Target, a segment of the serine/threonine-protein kinase TAO3: MRKGVPRDPEIADLFYKDDPEELFIGLHEIGHGSFGAVYFATNAHTNEVVAIKKMSYSGKQAHEKWQDILKEVKFLQQLRHPNTIEYKGCYLKEHTAWVSQRTSIIF

Starting design, an 86-residue minibinder: PDLAALSREQRKAAVFNIAIVFYRAYIEIAEGIADRAGGDDAYYEQNPAGLTREDYLEIVEQLEPIIRPIDPAAAARLARLRRRLQ

Here is the predicted structure of the unmutated complex.
Amino acid sequence: MRKGVPRDPEIADLFYKDDPEELFIGLHEIGHGSFGAVYFATNAHTNEVVAIKKMSYSGKQAHEKWQDILKEVKFLQQLRHPNTIEYKGCYLKEHTAWVSQRTSIIF
Amino acid sequence: PDLAALSREQRKAAVFNIAIVFYRAYIEIAEGIADRAGGDDAYYEQNPAGLTREDYLEIVEQLEPIIRPIDPAAAARLARLRRRLQ
Repeated sequence: MRKGVPRDPEIADLFYKDDPEELFIGLHEIGHGSFGAVYFATNAHTNEVVAIKKMSYSGKQAHEKWQDILKEVKFLQQLRHPNTIEYKGCYLKEHTAWVSQRTSIIF
Repeated sequence: PDLAALSREQRKAAVFNIAIVFYRAYIEIAEGIADRAGGDDAYYEQNPAGLTREDYLEIVEQLEPIIRPIDPAAAARLARLRRRLQ
């Protein structure tokens, strides 16, 4: 009954079930590279400005790309900085991972 | 808030927060901009964030010591990028 959810509970708990395309609006690209792209966006529920990183894990090397995404998501949870926002969100949709981070405390 | 409505200082601070959170992606983005600019300061301001070469340098200088204990290889890339921006 839990199709589309990672089998490992620790992995499944890393991702929110919300639809990121409905939650995040007004994406403004900051730049892109081989990984995908980075944006500013607005969280439609909180009206807060957030940073979004979108990473595709489809096509050739999809497994390797997925492993890289997992490594980054786990690493971000361990990163500490005086102004680091603890409310990091990770979402999955259509072979794309979305990582969100609040930036409202800045501006 | 619309990115176009932010002042340059607000945009710089916002980009710095992104650079902290997504530092590997940011390094790749900044390296690409520096490569394409080839020493032309006006080119930097054509990027989507509208930041100057000095703004990029300031961000890289602040980011390097933060990343070094976490990811030495990425910090080495930042150090090389810092020298290119100077």

The site lies mostly on the target's strands, which present Ile30, Val38, Phe40, Ala51, Lys53 and Val99, and extends to a loop carrying Gly33, Ser34 and Phe35. The binder meets the strands with its N-terminus, its first helix and Phe22 just beyond, while its second helix lies along the loop. All effects on binding described here, like the structures behind them, come from computational prediction, not from experiments. Each trial mutates the current lead, the best design so far, which at first is the starting design.

Trial 1 is A25E, and its predicted interface is likely better than that of the current lead. The binder's Ala25, in the second helix, rests against the target's Phe35 and Lys53. Glutamate keeps both contacts and adds a salt bridge to Lys53. Pairing that positive charge without giving up any packing probably explains the gain. A25E is carried forward.

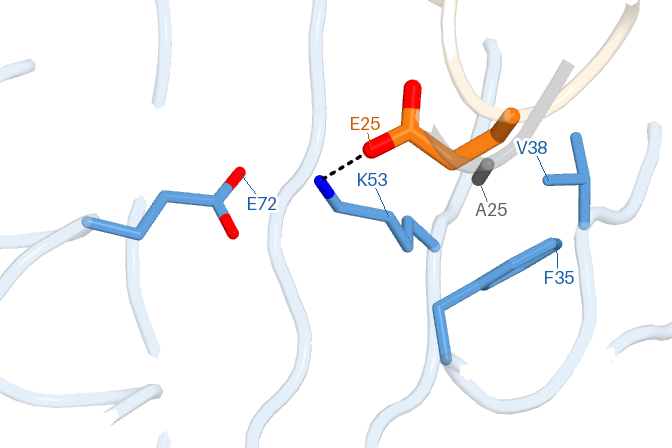
A25E, with the old side chain in gray, the new one in orange, and target residues Phe35, Val38, Lys53 and Glu72 in blue. These views use one predicted model apiece and draw its polar contacts as dashes; a bond that most other predictions lack is treated as absent in the text.

What I18F does in trial 2 is reduce predicted binding. The binder's Ile18, in the first helix, fits among the target's Ile30, Phe40 and Ala51, whereas phenylalanine meets only Val38. The binder's Phe22 also loses the target's Ala51 and Ile52. The rigid ring seems to suit this space poorly, despite being hydrophobic. Ile18 stays.

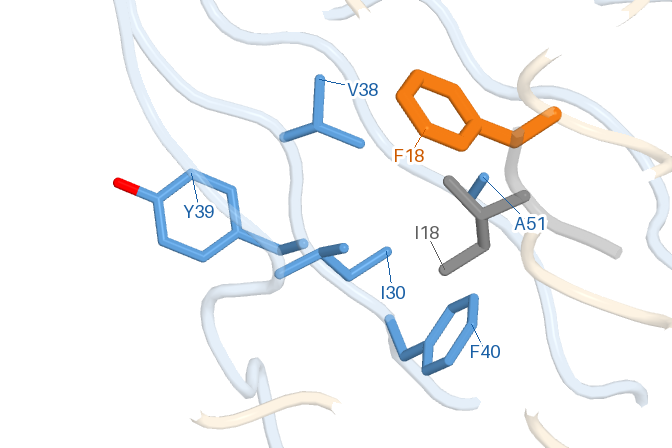
I18F with target residues Ile30, Val38, Phe40 and Ala51.

In trial 3, per the prediction, P1S appears to be neutral. The binder's N-terminal proline lies against the target's Val49 and Phe107, while serine only grazes Gly26 and His28. Losing that packing at no evident cost suggests that the chain's tip contributes little. The mutation is not kept.

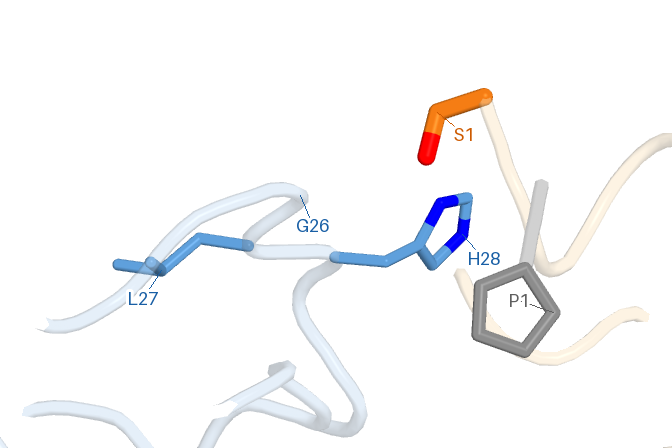
P1S, with the old binder laid onto the new pose, beside target residues Gly26, Leu27 and His28.

With I29W present in trial 4, the binder's hold on the target is expected to loosen. Its Ile29, in the second helix, nestles against the target's Gly31, His32, Phe35 and Val38. Tryptophan keeps only Gly31 and His32, perhaps because a broad, flat ring cannot settle where the compact branched chain does. Ile29 stays.

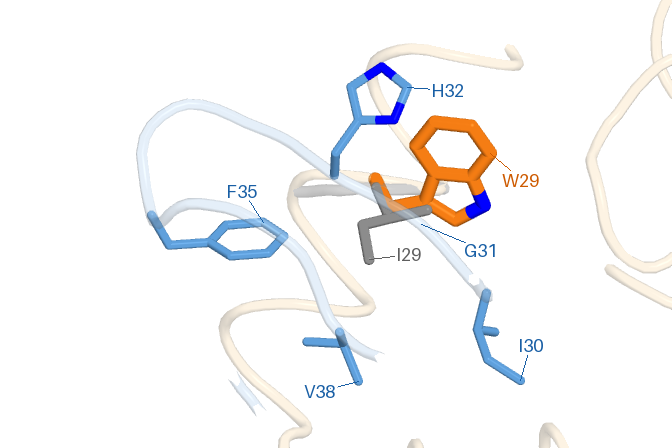
I29W with target residues Gly31, His32, Phe35 and Val38.

Following E28Q in trial 5, the modelled complex shows essentially unchanged binding. The binder's Glu28, in the second helix, lies along the target's Gly33, Ser34 and Phe35 and hydrogen-bonds to the backbone and side chain of Ser34. Glutamine preserves those bonds, so the negative charge seems dispensable. The current lead stands.

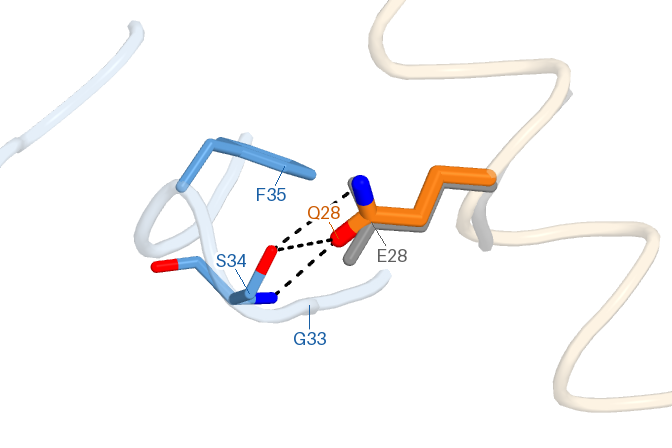
E28Q with target residues Gly33, Ser34 and Phe35.

Trial 6 is V15P, and its predicted interface is likely far worse than that of the current lead. The binder's Val15 leans on the target's Ile30, which proline hardly reaches. The target's Phe107 also trades the binder's Pro1 and Leu6 for Phe16 and Ile20. Proline lacks the backbone NH that a helix uses, so distortion of the first helix may compound the lost packing. Val15 stays.

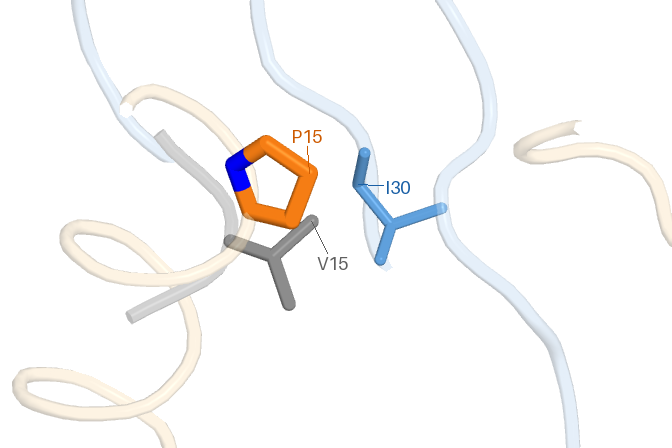
V15P with target residue Ile30.

What A14V does in trial 7, basically, is leave predicted binding as it was. The binder's Ala14, in the first helix, touches the target's Phe40. Valine keeps this contact and also reaches Ile105. There appears to be room for a slightly larger side chain, but no reward for it. Ala14 is retained.

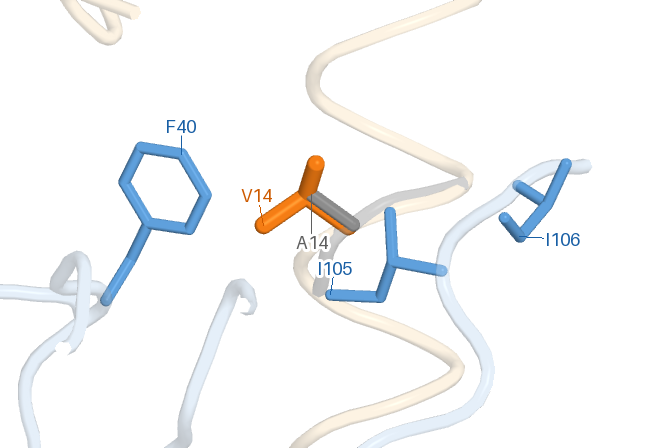
A14V with target residues Phe40, Ile105 and Ile106.

As computed in trial 8, E28M appears to be neutral. Methionine gives up the glutamate's hydrogen bonds to the target's Ser34 and touches only Phe35. Those bonds may be worth little in competition with water, or nonpolar contact with the ring may make up for them. The current lead keeps Glu28.

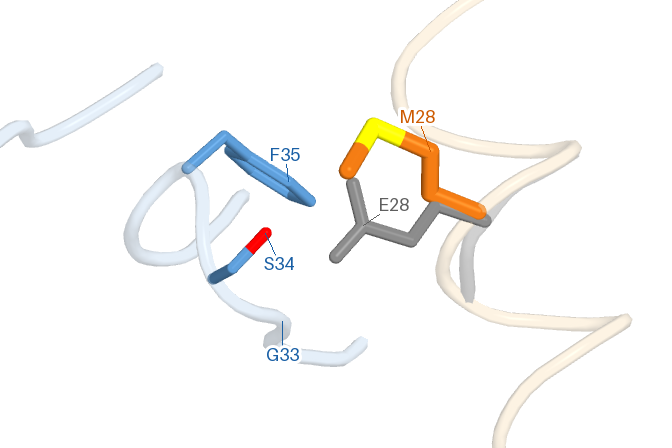
E28M with target residues Gly33, Ser34 and Phe35.

With I18E in place for trial 9, the binder's hold is predicted to loosen sharply. The variant cannot be placed reliably on the target, so its contacts are unknown. The isoleucine it replaces sits among the target's nonpolar Ile30, Phe40 and Ala51, where burying a carboxylate would presumably be costly. The mutation is dropped.

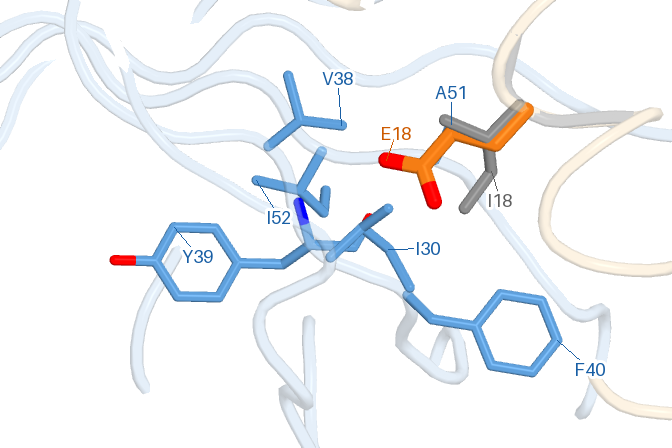
I18E, with the variant laid onto the earlier design's pose, beside target residues Ile30, Val38, Phe40 and Ala51.

Following P1I in trial 10, the complex shows about the same predicted binding. Isoleucine keeps the proline's contacts with the target's Val49 and Phe107, and its backbone adds a hydrogen bond to Thr42. As with serine, changing the contacts at this probably mobile terminus makes little difference. Pro1 stays.

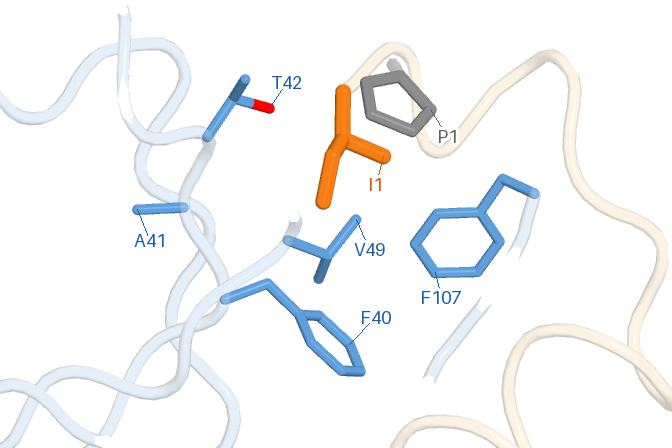
P1I with target residues Phe40, Thr42, Val49 and Phe107.

Trial 11 is E25W, and its modelled interface is likely worse than that of the current lead. The salt bridge to the target's Lys53 disappears, along with the packing against Phe35. The binder shifts, and tryptophan settles against the target's Ile30, Gly31 and Val38, hydrogen-bonding to the Gly31 backbone. Meanwhile the binder's Val15 and Ile29 lose the target's Ile30 and Phe35, respectively. The new contacts apparently do not repay these losses, and Glu25 stays.

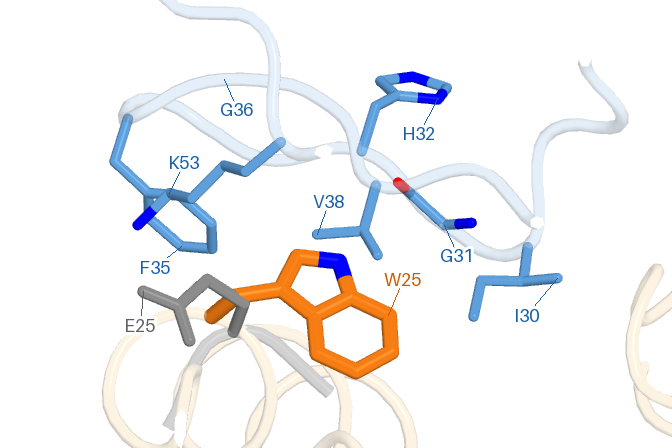
E25W with target residues Ile30, Gly31, Phe35, Val38 and Lys53.

What F22Y does in trial 12 is leave computed binding much as it was. The binder's Phe22, between the first and second helices, sits against the target's Ala51, Ile52, Lys53 and Val99. Tyrosine lies against Ala51, Lys53 and Gln101 and hydrogen-bonds to the Val99 backbone. The added hydroxyl seems tolerable because it has a partner. The current lead keeps Phe22.

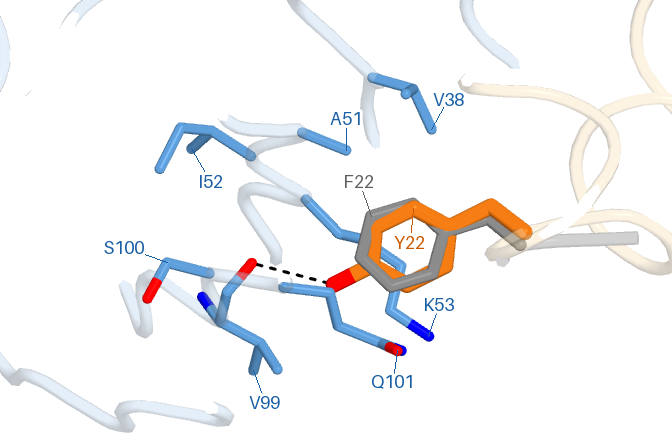
F22Y with target residues Ala51, Lys53, Val99 and Gln101.

In trial 13, per the prediction, I29Y appears to compromise binding severely. Tyrosine retains only the target's Gly31, giving up His32, Phe35 and Val38. The binder's Phe22 and Glu25 now touch the target's Val38, evidently without compensating. As with tryptophan, a ring seems a poor match for this surface. The mutation is dropped.

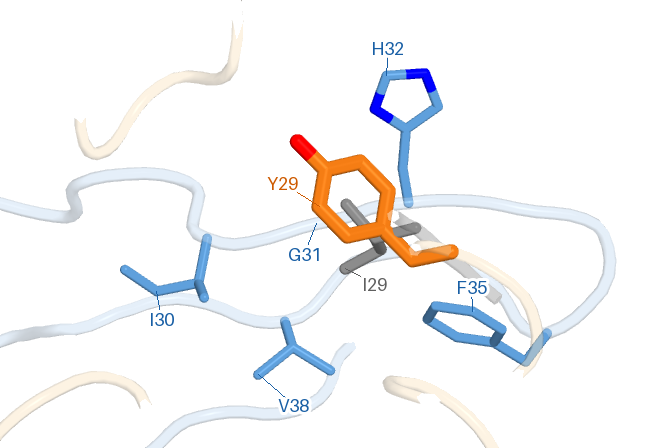
I29Y with target residues Gly31, His32, Phe35 and Val38.

With F22E present in trial 14, the binder's hold is expected to loosen greatly. No trustworthy arrangement of the complex emerges, so there are no new contacts to compare. The likely cause is replacing a ring with a charge beside the target's nonpolar Ala51, Ile52 and Val99, even with Lys53 nearby. The binder keeps Phe22.

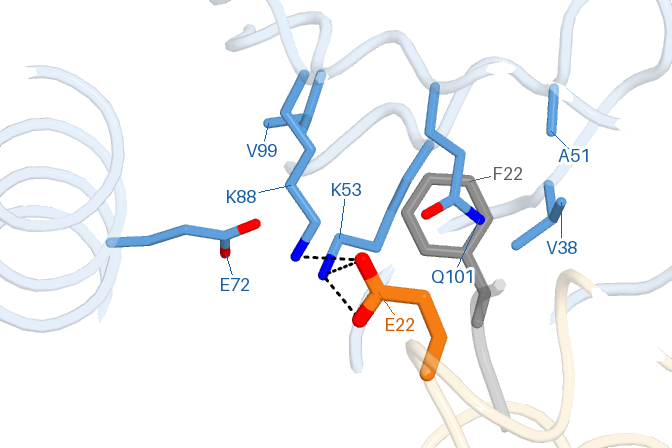
F22E with target residues Val38, Ala51, Lys53 and Val99.

Following I29L in trial 15, the modelled complex shows impaired binding. Leucine matches isoleucine in size but branches farther from the backbone. It touches only the target's Gly31, losing His32, Phe35 and Val38. This points to shape, beyond bulk alone, although the contacts do not explain why tyrosine fares worse still. Ile29 stays.

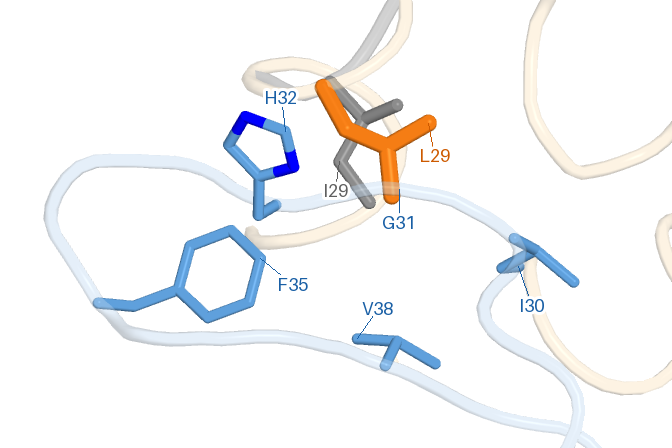
I29L with target residues Gly31, His32, Phe35 and Val38.

Trial 16 is V15L, and its predicted interface is likely worse than that of the current lead. Though longer than valine, leucine only brushes the target's Ile30, and the binder's Phe22 loses the target's Ile52. Leucine suits helices well, so the cost here probably comes from poorer packing, a fault it shares with proline. Val15 is retained.

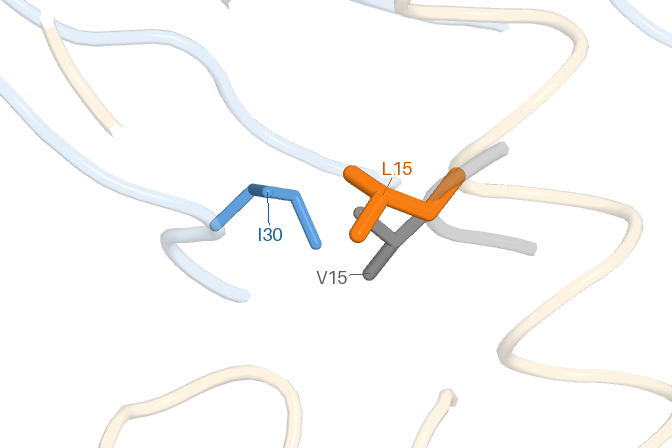
V15L with target residue Ile30.

What L3Y does in trial 17 is boost predicted binding. In the current lead, Leu3 of the N-terminal loop touches the target's His28 and Phe40. Tyrosine keeps both and extends to Ile30. The binder's Leu6 also gains the target's Phe40, and its Gln10 the target's Phe107. The larger ring plausibly covers this face of the strands more fully and helps seat the neighbouring residues. L3Y is carried forward alongside A25E.

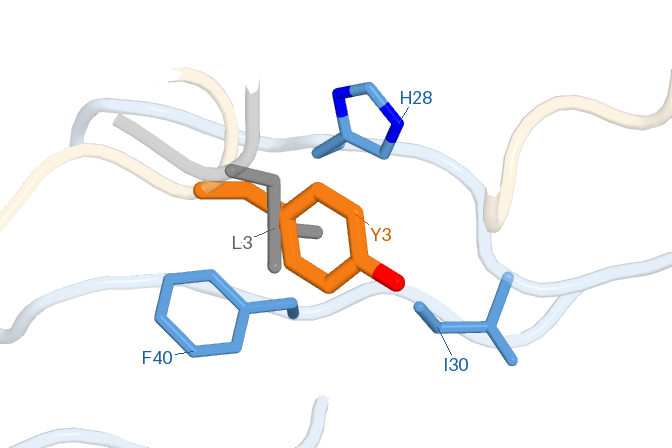
L3Y with target residues His28, Ile30 and Phe40.

As computed in trial 18, L6V appears to be neutral. The binder's Leu6, in the same loop, rests on the target's Phe40, while the shorter valine meets Phe107 instead. Exchanging one aromatic neighbour for another looks like an even trade. Leu6 stays.

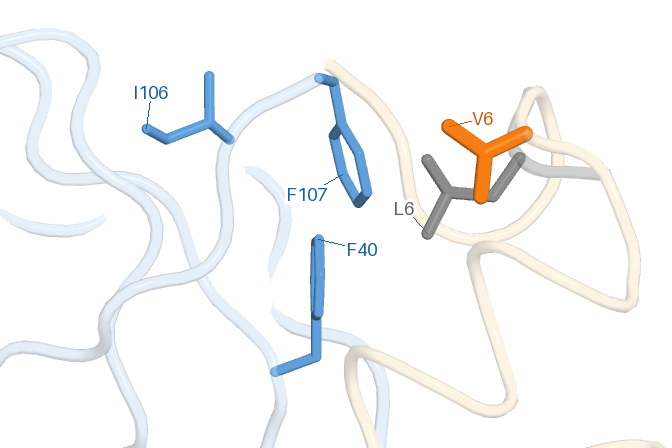
L6V with target residues Phe40, Ile106 and Phe107.

With P48N in place for trial 19, the binder's grip is predicted to hold steady. Its Pro48, in a later loop, touches the target's Glu29 and makes a backbone hydrogen bond to His28. Asparagine keeps both and adds a hydrogen bond to Glu29, which may do little more than replace a bond to water. The mutation is not kept.

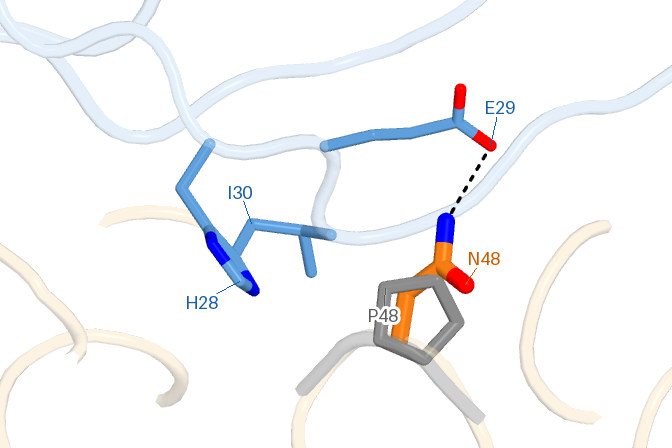
P48N with target residues His28, Glu29 and Ile30.

The best design in the series is that of trial 17, carrying A25E and L3Y. Its predicted binding ranks far above that of the starting design, and its interface is modelled with confidence.

Final design: PDYAALSREQRKAAVFNIAIVFYREYIEIAEGIADRAGGDDAYYEQNPAGLTREDYLEIVEQLEPIIRPIDPAAAARLARLRRRLQ

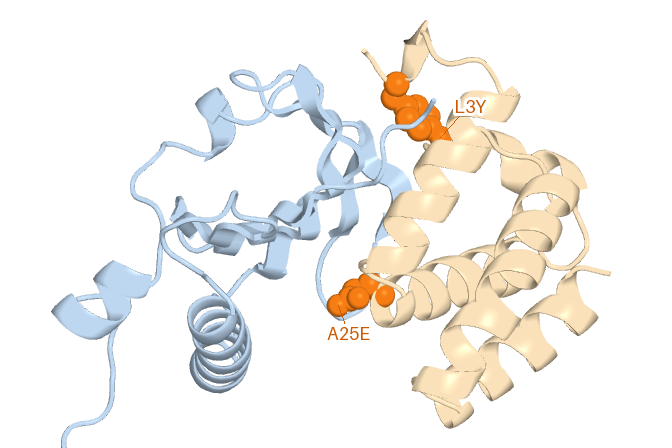
The whole final complex, with the target in pale blue, the binder in pale orange, and the side chains changed by L3Y and A25E as orange spheres.

Against this target, the predictions favor closely fitted nonpolar side chains across the strands, together with an acidic partner for the target's Lys53. On the binder, that means glutamate at position 25 for the salt bridge, and tyrosine at 3 to span the target's His28, Ile30 and Phe40. Position 22 calls for an aromatic ring, either phenylalanine or tyrosine, against the target's Ala51 and Lys53. Compact, beta-branched residues fare best among those tried at binder positions 15, 18 and 29: valine on the target's Ile30, isoleucine by its Phe40 and Ala51, and isoleucine against its Phe35 and Val38.

The predictions disfavor glutamate at binder positions 18 and 22, bulky rings at 18, 25 and 29, proline at 15, and even the conservative change to leucine at 15 or 29. Binder positions 1, 6, 14, 28 and 48 tolerate the replacements tried, and an added contact or hydrogen bond there does not by itself bring tighter predicted binding.